The target was a peroxiredoxin from Acetobacteraceae.

Target sequence: MRLSEILDGIRDGAADSPGVMAAIKEAVAELRRNGTGLHALSVGEPFPDFMLPCPTGHLVERDELLEKGPLVVTFFRGHWCRICVAALDSMLECLPAMRAEGASLVAVSPETSGNALRPGFKAPPGFRFLSDVDHGLALACGVAFKTPAAYRSLLSRDKLDLGERQGSSSWFLPVPATFVVDREGIVRWSFVDVDFTRRAEPDDVLAALRALPH

Starting nanobody, numbered sequentially rather than by an antibody scheme: QVQLVESGGGVVQPGRSLRLSCAASGSISSFLIMGWYRQAPGKQRELVASIRSGTGRANYADSVKGRFTISRDNSKNTMYLQMNSLKPEDTAVYYCYAIRYRAYVTAPGDNGLYWGQGTQVTVSS

Modelled complex:
């Protein structure tokens, strides 16, 4: 799967809008200056405990998932984010191979409702959307940030109401990030990049799962 | 309810040292992350240093690496920031912060992130 090529295509389409690429570059530069993601969870550290609701309202616990096998946790900004949706689609195409390695996949965002990729979406076995409603898991992973002015300006260009989507006026978002967690709860691989137009390649995640000790 | 209280700020000449303290009202063993942000006038708040429980791994902004050291004293429920070789660009309000393990966060509206009130550090001749 060529996620980077898909994402390049989405970025090229956005570049047809006046000043969008410059606004993205400015938002990313501001995040880097502020140290966003500097204290993100590293390989070898324990992945934080969590108990988060899925779309049906059921609470899903970290240890419940780890009892079944390794866990892939991917943070995304929300279903409004076209880059996020494309990346999740690519991860879901790779999910049967991840499940062959015993893994579950969870996609975590701060959105409180409307957590379906598209109308009629049915989550396949081994996959869950989880709502990080107070940003607690993203904070514990060191990937939460309060959106700075340049970033908020970029979101306004898309007429996005983050408060409506997230049920709060906090203006927090996760840095898009992906963690591979072994059965002992230890991070064995990660991707964290403040450039929110980039994502972990599903093939790299799968390689990390295959490298886990048996 | 977690309270964080900073102390040790002040006015110093370039090249001098300060040590900031952050006293916590509860046991710091319940914190997953502790650290320091700073905010200069007209700037966004920026991460200076942080330390994670478990491994004890510290992370530093490039601008302070080699000059600043973060540490904890669990017996005193206090975190420290030792700031050596201070420069005028270190002038800012310094904020202690902590992120608690999710299991200890019970109050409505509490997301596990706590801030101190801030302490002013001014480096000028």
């Amino acid at each position: 799967m060529r996620l980077s090529e898909i994402l390049d295509g989405i970025r090229d389409g956005a570049a047809d809008s006046p000043g969008v690429m410059a606004a993205i570059k400015e938002a990313v530069a501001e995040l880097r200056r502020n140290g966003t993601g500097l204290h993100a969870l590293s390989v070898g550290e324990p992945f934080p405990d969590f108990m988060l609701p899925c779309p049906t309202g059921h609470l899903v616990e970290r240890d419940e998932l780890l009892e079944k096998g390794p866990l892939v946790v991917t943070f995304f900004r929300g279903h409004w984010c076209r880059i996020c949706v494309a990346a999740l689609d690519s991860m879901l195409e790779c999910l049967p191979a991840m499940r062959a390695e015993g893994a579950s996949l969870v996609a975590v965002s701060p959105e409180t409702s409307g957590n379906a990729l598209r109308p009629g979406f049915k989550a396949p076995p081994g996959f869950r959307f989880l709502s990080d409603v107070d940003h607690g898991l993203a904070l514990a992973c060191g990937v939460a940030f309060k959106t700075p002015a340049a970033y908020r300006s970029l979101l306004s260009r898309d007429k996005l109401d983050l408060g409506e989507r997230q049920g709060s006026s906090s203006w927090f978002l996760p840095v898009p990030a992906t963690f591979v967690v072994d059965r002992e709860g230890i991070v064995r691989w990660s991707f964290v990049d403040v450039d929110f137009t980039r994502r972990a390649e599903p093939d790299d995640v799968l390689a990390a799962l295959r490298a886990l000790p048996h | 309810q977690v309270q964080l209280v900073e102390s040790g700020g002040g006015v110093v000449q370039p090249g001098r040292s300060l040590r900031l303290s952050c006293a916590a009202s509860g046991s710091i063993s319940s914190f997953l992350i502790m650290g320091w942000y700073r905010q200069a006038p007209g700037k966004q708040r920026e991460l200076v240093a942080s330390i994670r429980s478990g491994t004890g791994r510290a992370n530093y902004a490039d601008s302070v690496k080699g000059r600043f050291t973060i540490s904890r004293d669990n017996s005193k429920n206090t975190m420290y920031l030792q700031m050596n070789s201070l420069k005028p660009e270190d002038t800012a309000v310094y904020y202690c912060y902590a992120i608690r393990y999710r299991a200890y966060v019970t109050a409505p509206g509490d997301n596990g992130l706590y801030w101190g009130q801030g302490t002013q550090v001014t480096v000028s001749s």

All structures and binding effects described here were computed, and none was measured.

In the first round, the CDR2 mutation T55S lowered predicted affinity. The nanobody's Thr55 had hydrogen-bonded to Glu45 of the target. Serine kept that bond and also lay against the glutamate, so the contacts did not explain the loss. Threonine stayed.

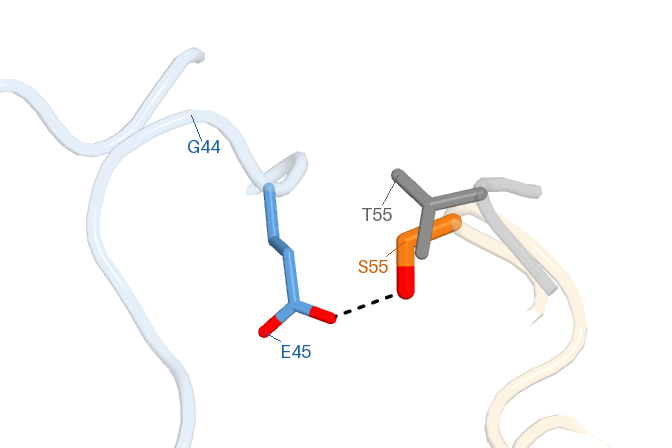
T55S beside target Gly44 and Glu45, with the old side chain in gray, the new one in orange and target residues in blue. In every panel, a dashed line is a polar contact in that particular model; some don't hold up in repeat predictions, and the text doesn't count them.

With I33L in CDR1, the nanobody was predicted to bind far worse. Its Ile33 had only grazed target His39, Leu139 and Ala140, yet the leucine variant could not be placed reliably on the target. Such light contacts hardly accounted for so large a drop, and the mutation was discarded.

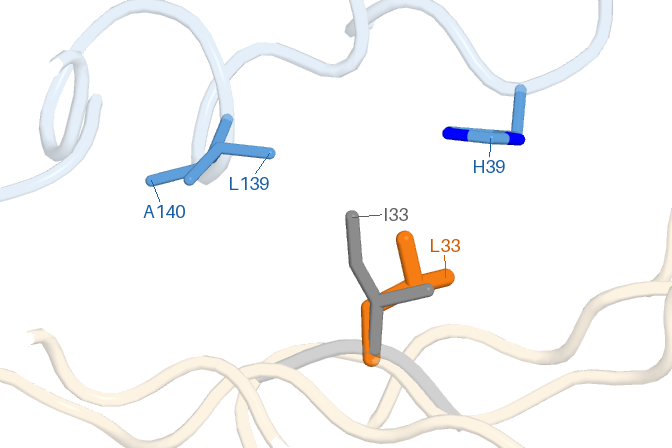
I33L superposed on the earlier pose, with target His39, Leu139 and Ala140.

Next door, L32V raised predicted affinity and gave the new working design. Both leucine and valine rested on target Ala140, but the interface shifted elsewhere. Nanobody Gln44, Thr55 and Tyr101 gained packing against target Glu30, Glu45 and Pro48, respectively. Meanwhile, nanobody Glu46 and Leu47 drew away from target Asn34 and His39, and nanobody Arg102 lost its salt bridge to target Asp134. The shorter side chain may have let the neighbouring loops settle differently.

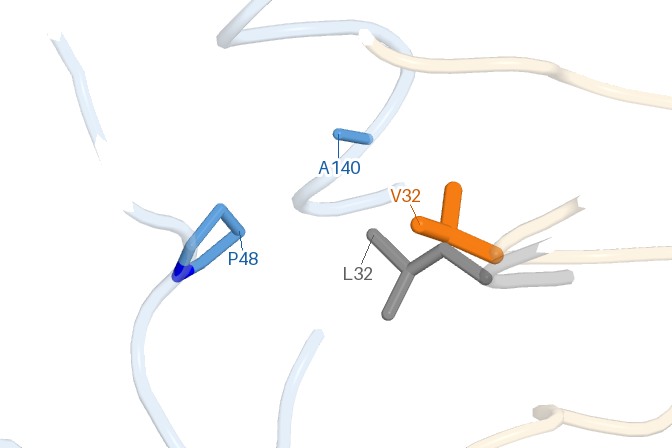
L32V with target Pro48 and Ala140.

T55S was then tried on the Val32 background and left predicted affinity about the same. Either side chain hydrogen-bonded to target Glu45 and packed against it, suggesting that threonine's methyl group added little in this setting. The working design kept Thr55.

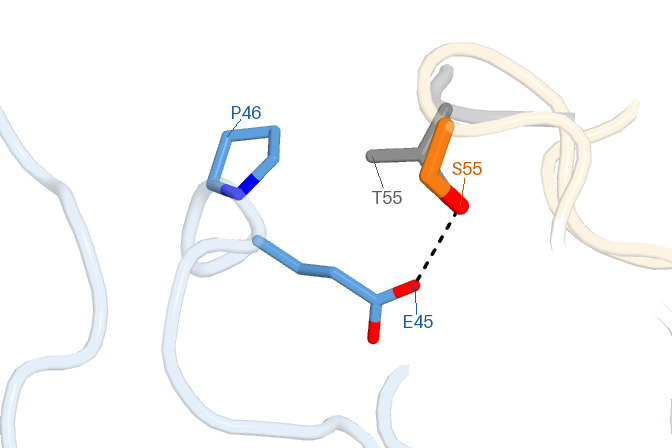
T55S with target Glu45 and Pro46.

The CDR2 mutation R52I made predicted affinity much lower, and it was dropped. Nanobody Arg52 had donated hydrogen bonds to the target backbone at His39, Ala140 and Cys141, leaned on Leu41 and formed a salt bridge with Glu45. A guanidinium group can gather several carbonyl oxygens while balancing a nearby acid. Isoleucine offers neither donors nor charge, which probably explains why no dependable pose emerged.

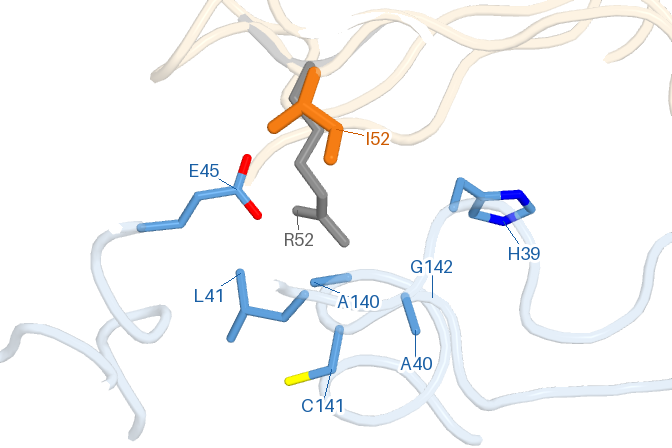
R52I overlaid on the earlier pose, among target His39, Ala40, Leu41, Glu45, Ala140, Cys141 and Gly142.

In CDR3, V105Y made no real difference to predicted binding. Tyrosine sat on target Val133 as valine had. Nanobody Leu113 picked up target Phe172, while nanobody Thr55 lost its packing against target Glu45. The site seemed to tolerate a ring without rewarding it, and valine was retained.

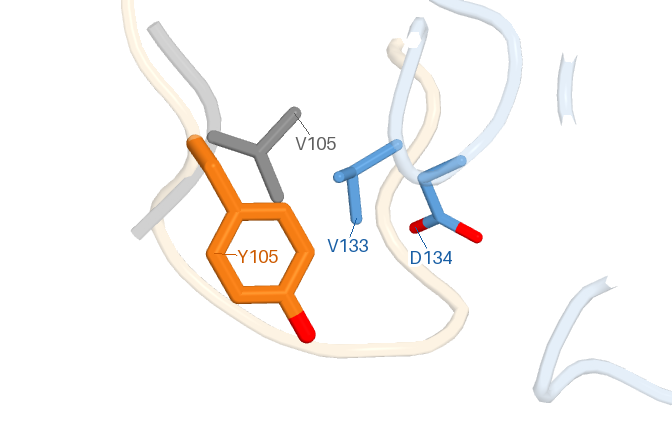
V105Y with target Val133 and Asp134.

The seventh round paired A58T with Y104G, and the variant was predicted to bind better. Nanobody residue 58 had no persistent contact with the target as either alanine or threonine. Tyr104 in CDR3 had packed against target Met51, which glycine only brushed. Elsewhere, nanobody Glu46 and Leu113 gained contact with target Asn34 and Phe172, and the backbone of nanobody Gly109 lost a hydrogen bond to target Asp134. Glycine may have relaxed the loop, or threonine may have suited the local strand, but neither was tested alone. Both were carried forward.

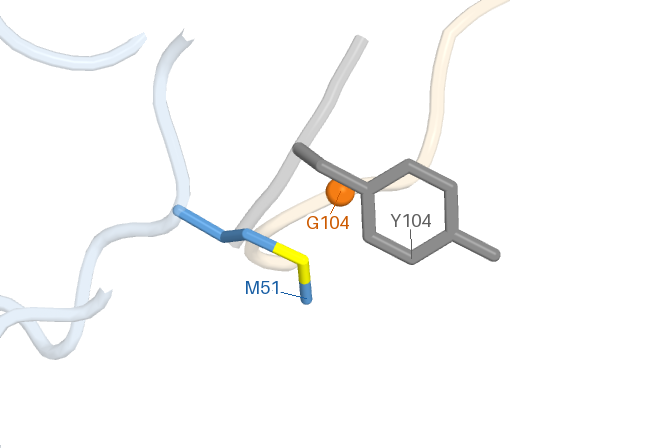
Y104G beside target Met51.

Another pair, R57L and T106N, was predicted to bind far worse than the working design and was not kept. Nanobody Arg57 had hydrogen-bonded to the target's Ala40 backbone and to Ser42, and had paired with the charge of Glu45. Thr106 in CDR3 had merely skimmed target Asp134. The variant had no convincing placement on the target. Losing the arginine was the likelier cause, although this round could not separate the two mutations.

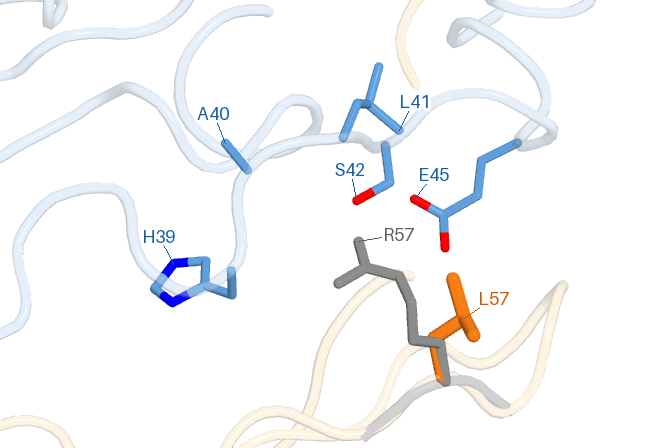
R57L superposed on the earlier pose, with target His39, Ala40, Leu41, Ser42 and Glu45.

R57K, made on its own, lowered predicted affinity. Lysine still hydrogen-bonded to target Ser42 and lay against Glu45, but the salt bridge and the bond to the Ala40 backbone were gone. Positive charge alone was apparently not enough, perhaps because arginine's broad head can span partners that a single amino group cannot. Arg57 remained in the nanobody.

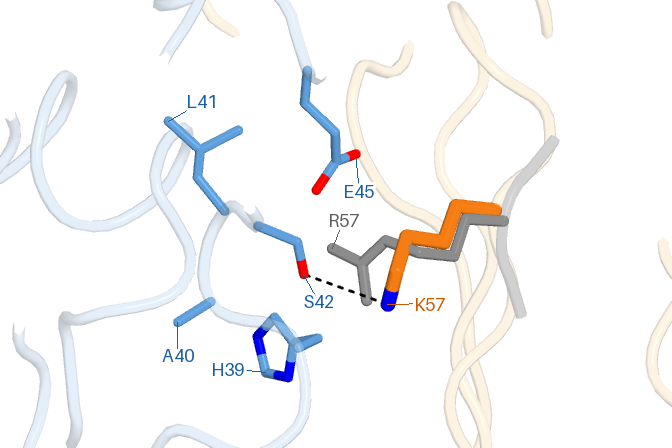
R57K with target His39, Ala40, Leu41, Ser42 and Glu45.

Predicted affinity was higher with G54A in CDR2, which joined the working design. Glycine had made no lasting contact, whereas alanine rested on target Pro46. The added methyl plausibly supplied a small hydrophobic contact with the proline ring, and it may also have steadied the loop.

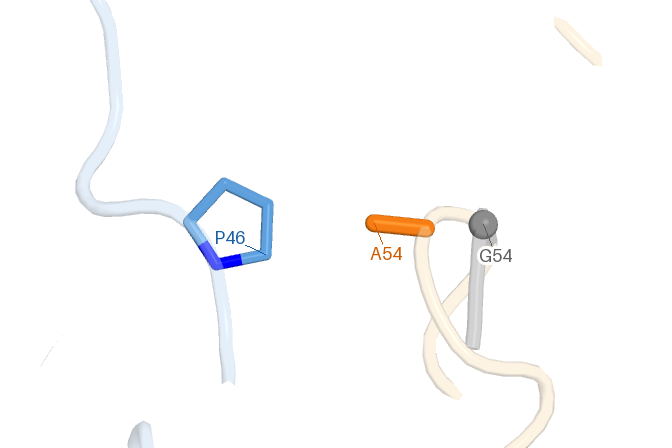
G54A beside target Pro46.

The reversion V32L was predicted to bind worse, so valine stayed. Leucine kept the contact with target Ala140 and reached Pro48 as well, while nanobody Ala103 gained contact with target Asp49. These additions did not explain the decline, but the result agreed with the earlier comparison at this position and suggested that the smaller side chain fitted more comfortably.

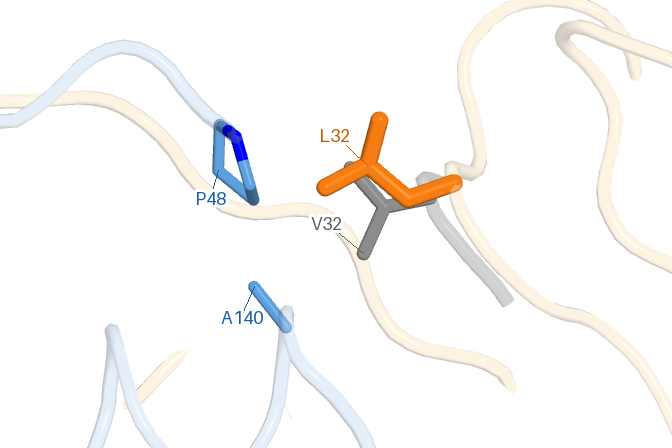
V32L with target Pro48 and Ala140.

A107L in CDR3 left predicted binding essentially unchanged and was not adopted. Alanine had been at the edge of contact with target Asp134, and leucine found no consistent partner. The extra bulk presumably pointed away from the interface.

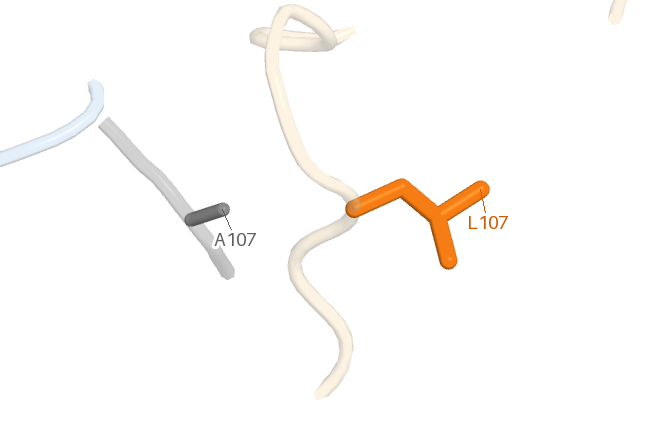
A107L, with the old nanobody laid onto the new pose and no target residue near enough to draw.

With Y101R, also in CDR3, predicted affinity was far lower. Nanobody Tyr101 had covered a largely nonpolar patch formed by target Pro48, Phe50, Gly136, Leu137 and Ala140. Arginine kept the last three and hydrogen-bonded to the target's Asp49 backbone, but let go of Pro48 and Phe50. Nanobody Val32 and Ala103 also lost their hold on target Ala140 and Phe50. New packing of nanobody Ile33 on target His39, and a hydrogen bond from nanobody Asn111 to the target's Asp134 backbone, did not compensate. The patch seemed to prefer an aromatic ring to a flexible, charged chain, and tyrosine was kept.

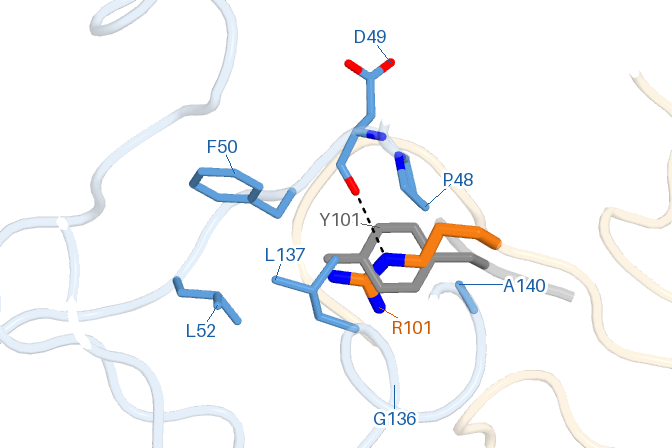
Y101R among target Pro48, Asp49, Phe50, Leu52, Gly136, Leu137 and Ala140.

I33L returned in the fourteenth round, and this time the variant was predicted to bind about as well as the working design. Isoleucine had lightly touched target His39, Leu139, Ala140 and Gly142, whereas leucine settled against His39. Nanobody Ile99 gained target Ala140, and nanobody Arg52 traded its salt bridge with target Glu45 for simple packing. The earlier penalty therefore seemed to depend on the background, which had since changed at several positions, including neighbouring residue 32. Isoleucine was retained.

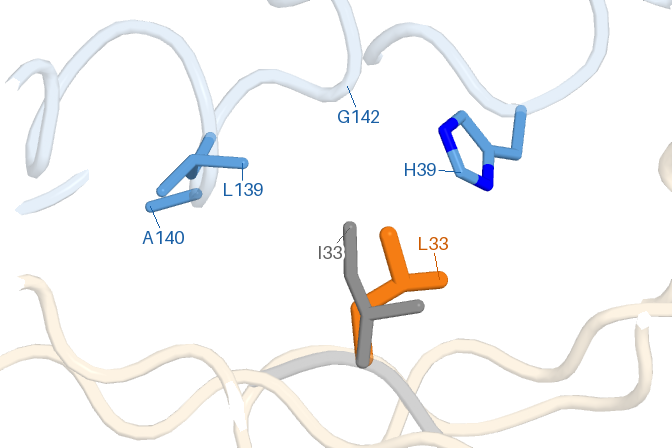
I33L with target His39, Leu139, Ala140 and Gly142.

The CDR3 mutation N111D sharply lowered predicted affinity and was set aside. Nanobody Asn111 had nestled against target Asp134 and Leu139, and with aspartate there the complex could not be modelled with confidence. Since the two side chains have nearly the same shape, repulsion between the new carboxylate and target Asp134 was a likely cause.

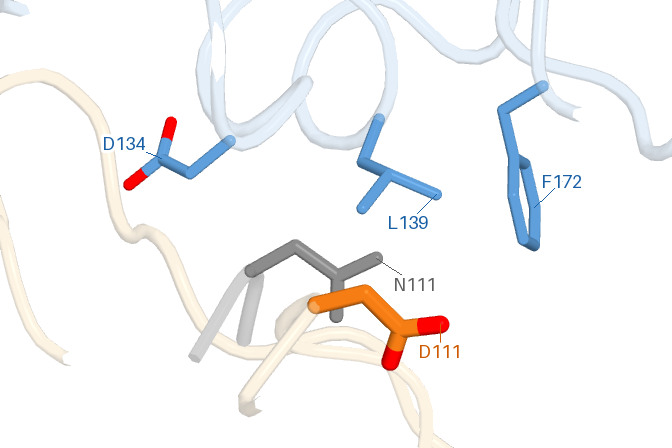
N111D with target Asp134, Leu139 and Phe172.

After A103P, predicted affinity held about level. Proline preserved alanine's contact with target Phe50 and added Asp49, while nanobody Gln44 picked up target Pro148. The loop appeared to accept the more rigid residue without benefiting, and alanine stayed.

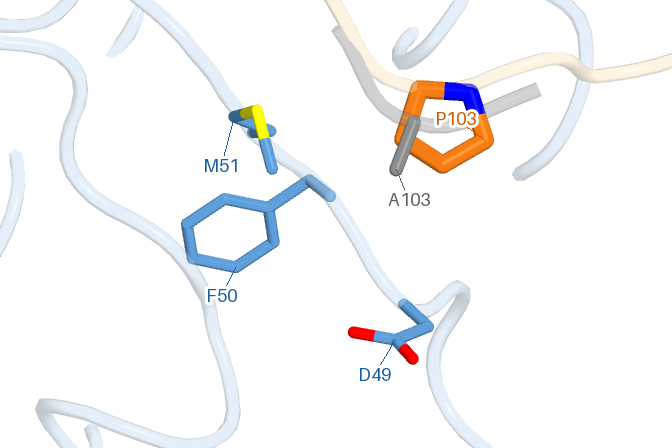
A103P with target Asp49, Phe50 and Met51.

The best design overall was the one reached in the tenth round, carrying L32V, G54A, A58T and Y104G. It was predicted to bind far better than the starting nanobody, and its interface was modelled with confidence.

Final sequence: QVQLVESGGGVVQPGRSLRLSCAASGSISSFVIMGWYRQAPGKQRELVASIRSATGRTNYADSVKGRFTISRDNSKNTMYLQMNSLKPEDTAVYYCYAIRYRAGVTAPGDNGLYWGQGTQVTVSS

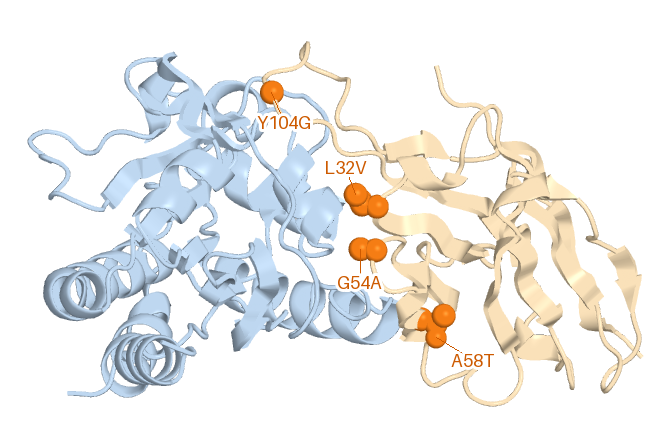
The final complex, with the target in pale blue, the nanobody in pale orange and the side chains that differ from the start as orange spheres.

Taken together, the predictions favored a binder with polar anchors in CDR2 and nonpolar cover from CDR3. Arginines at nanobody positions 52 and 57 suited target Glu45 and the exposed backbone nearby, supported by the hydroxyl of nanobody Thr55. An aromatic ring at 101 suited the patch around target Pro48, Phe50 and Leu137, and a neutral amide at 111 suited the spot beside target Asp134. Small hydrophobic side chains were preferred at 32 and 54, with valine on target Ala140 and alanine on target Pro46, while nanobody Thr58 and Gly104 were supported only as a pair. The nanobody's Gln44, Glu46, Leu47, Asn59 and Tyr97 lined the target from Glu30 to His39, and its Ile99 and Leu113 covered target Leu139, though none of these was varied.

The predictions argued against replacing either arginine, even with lysine at 57, against a positive charge in place of the ring at 101, and against an acid at 111. Extra bulk at 105 or 107 and proline at 103 brought no expected gain, and leucine at 33 or serine at 55 was at best neutral, depending on the surrounding sequence.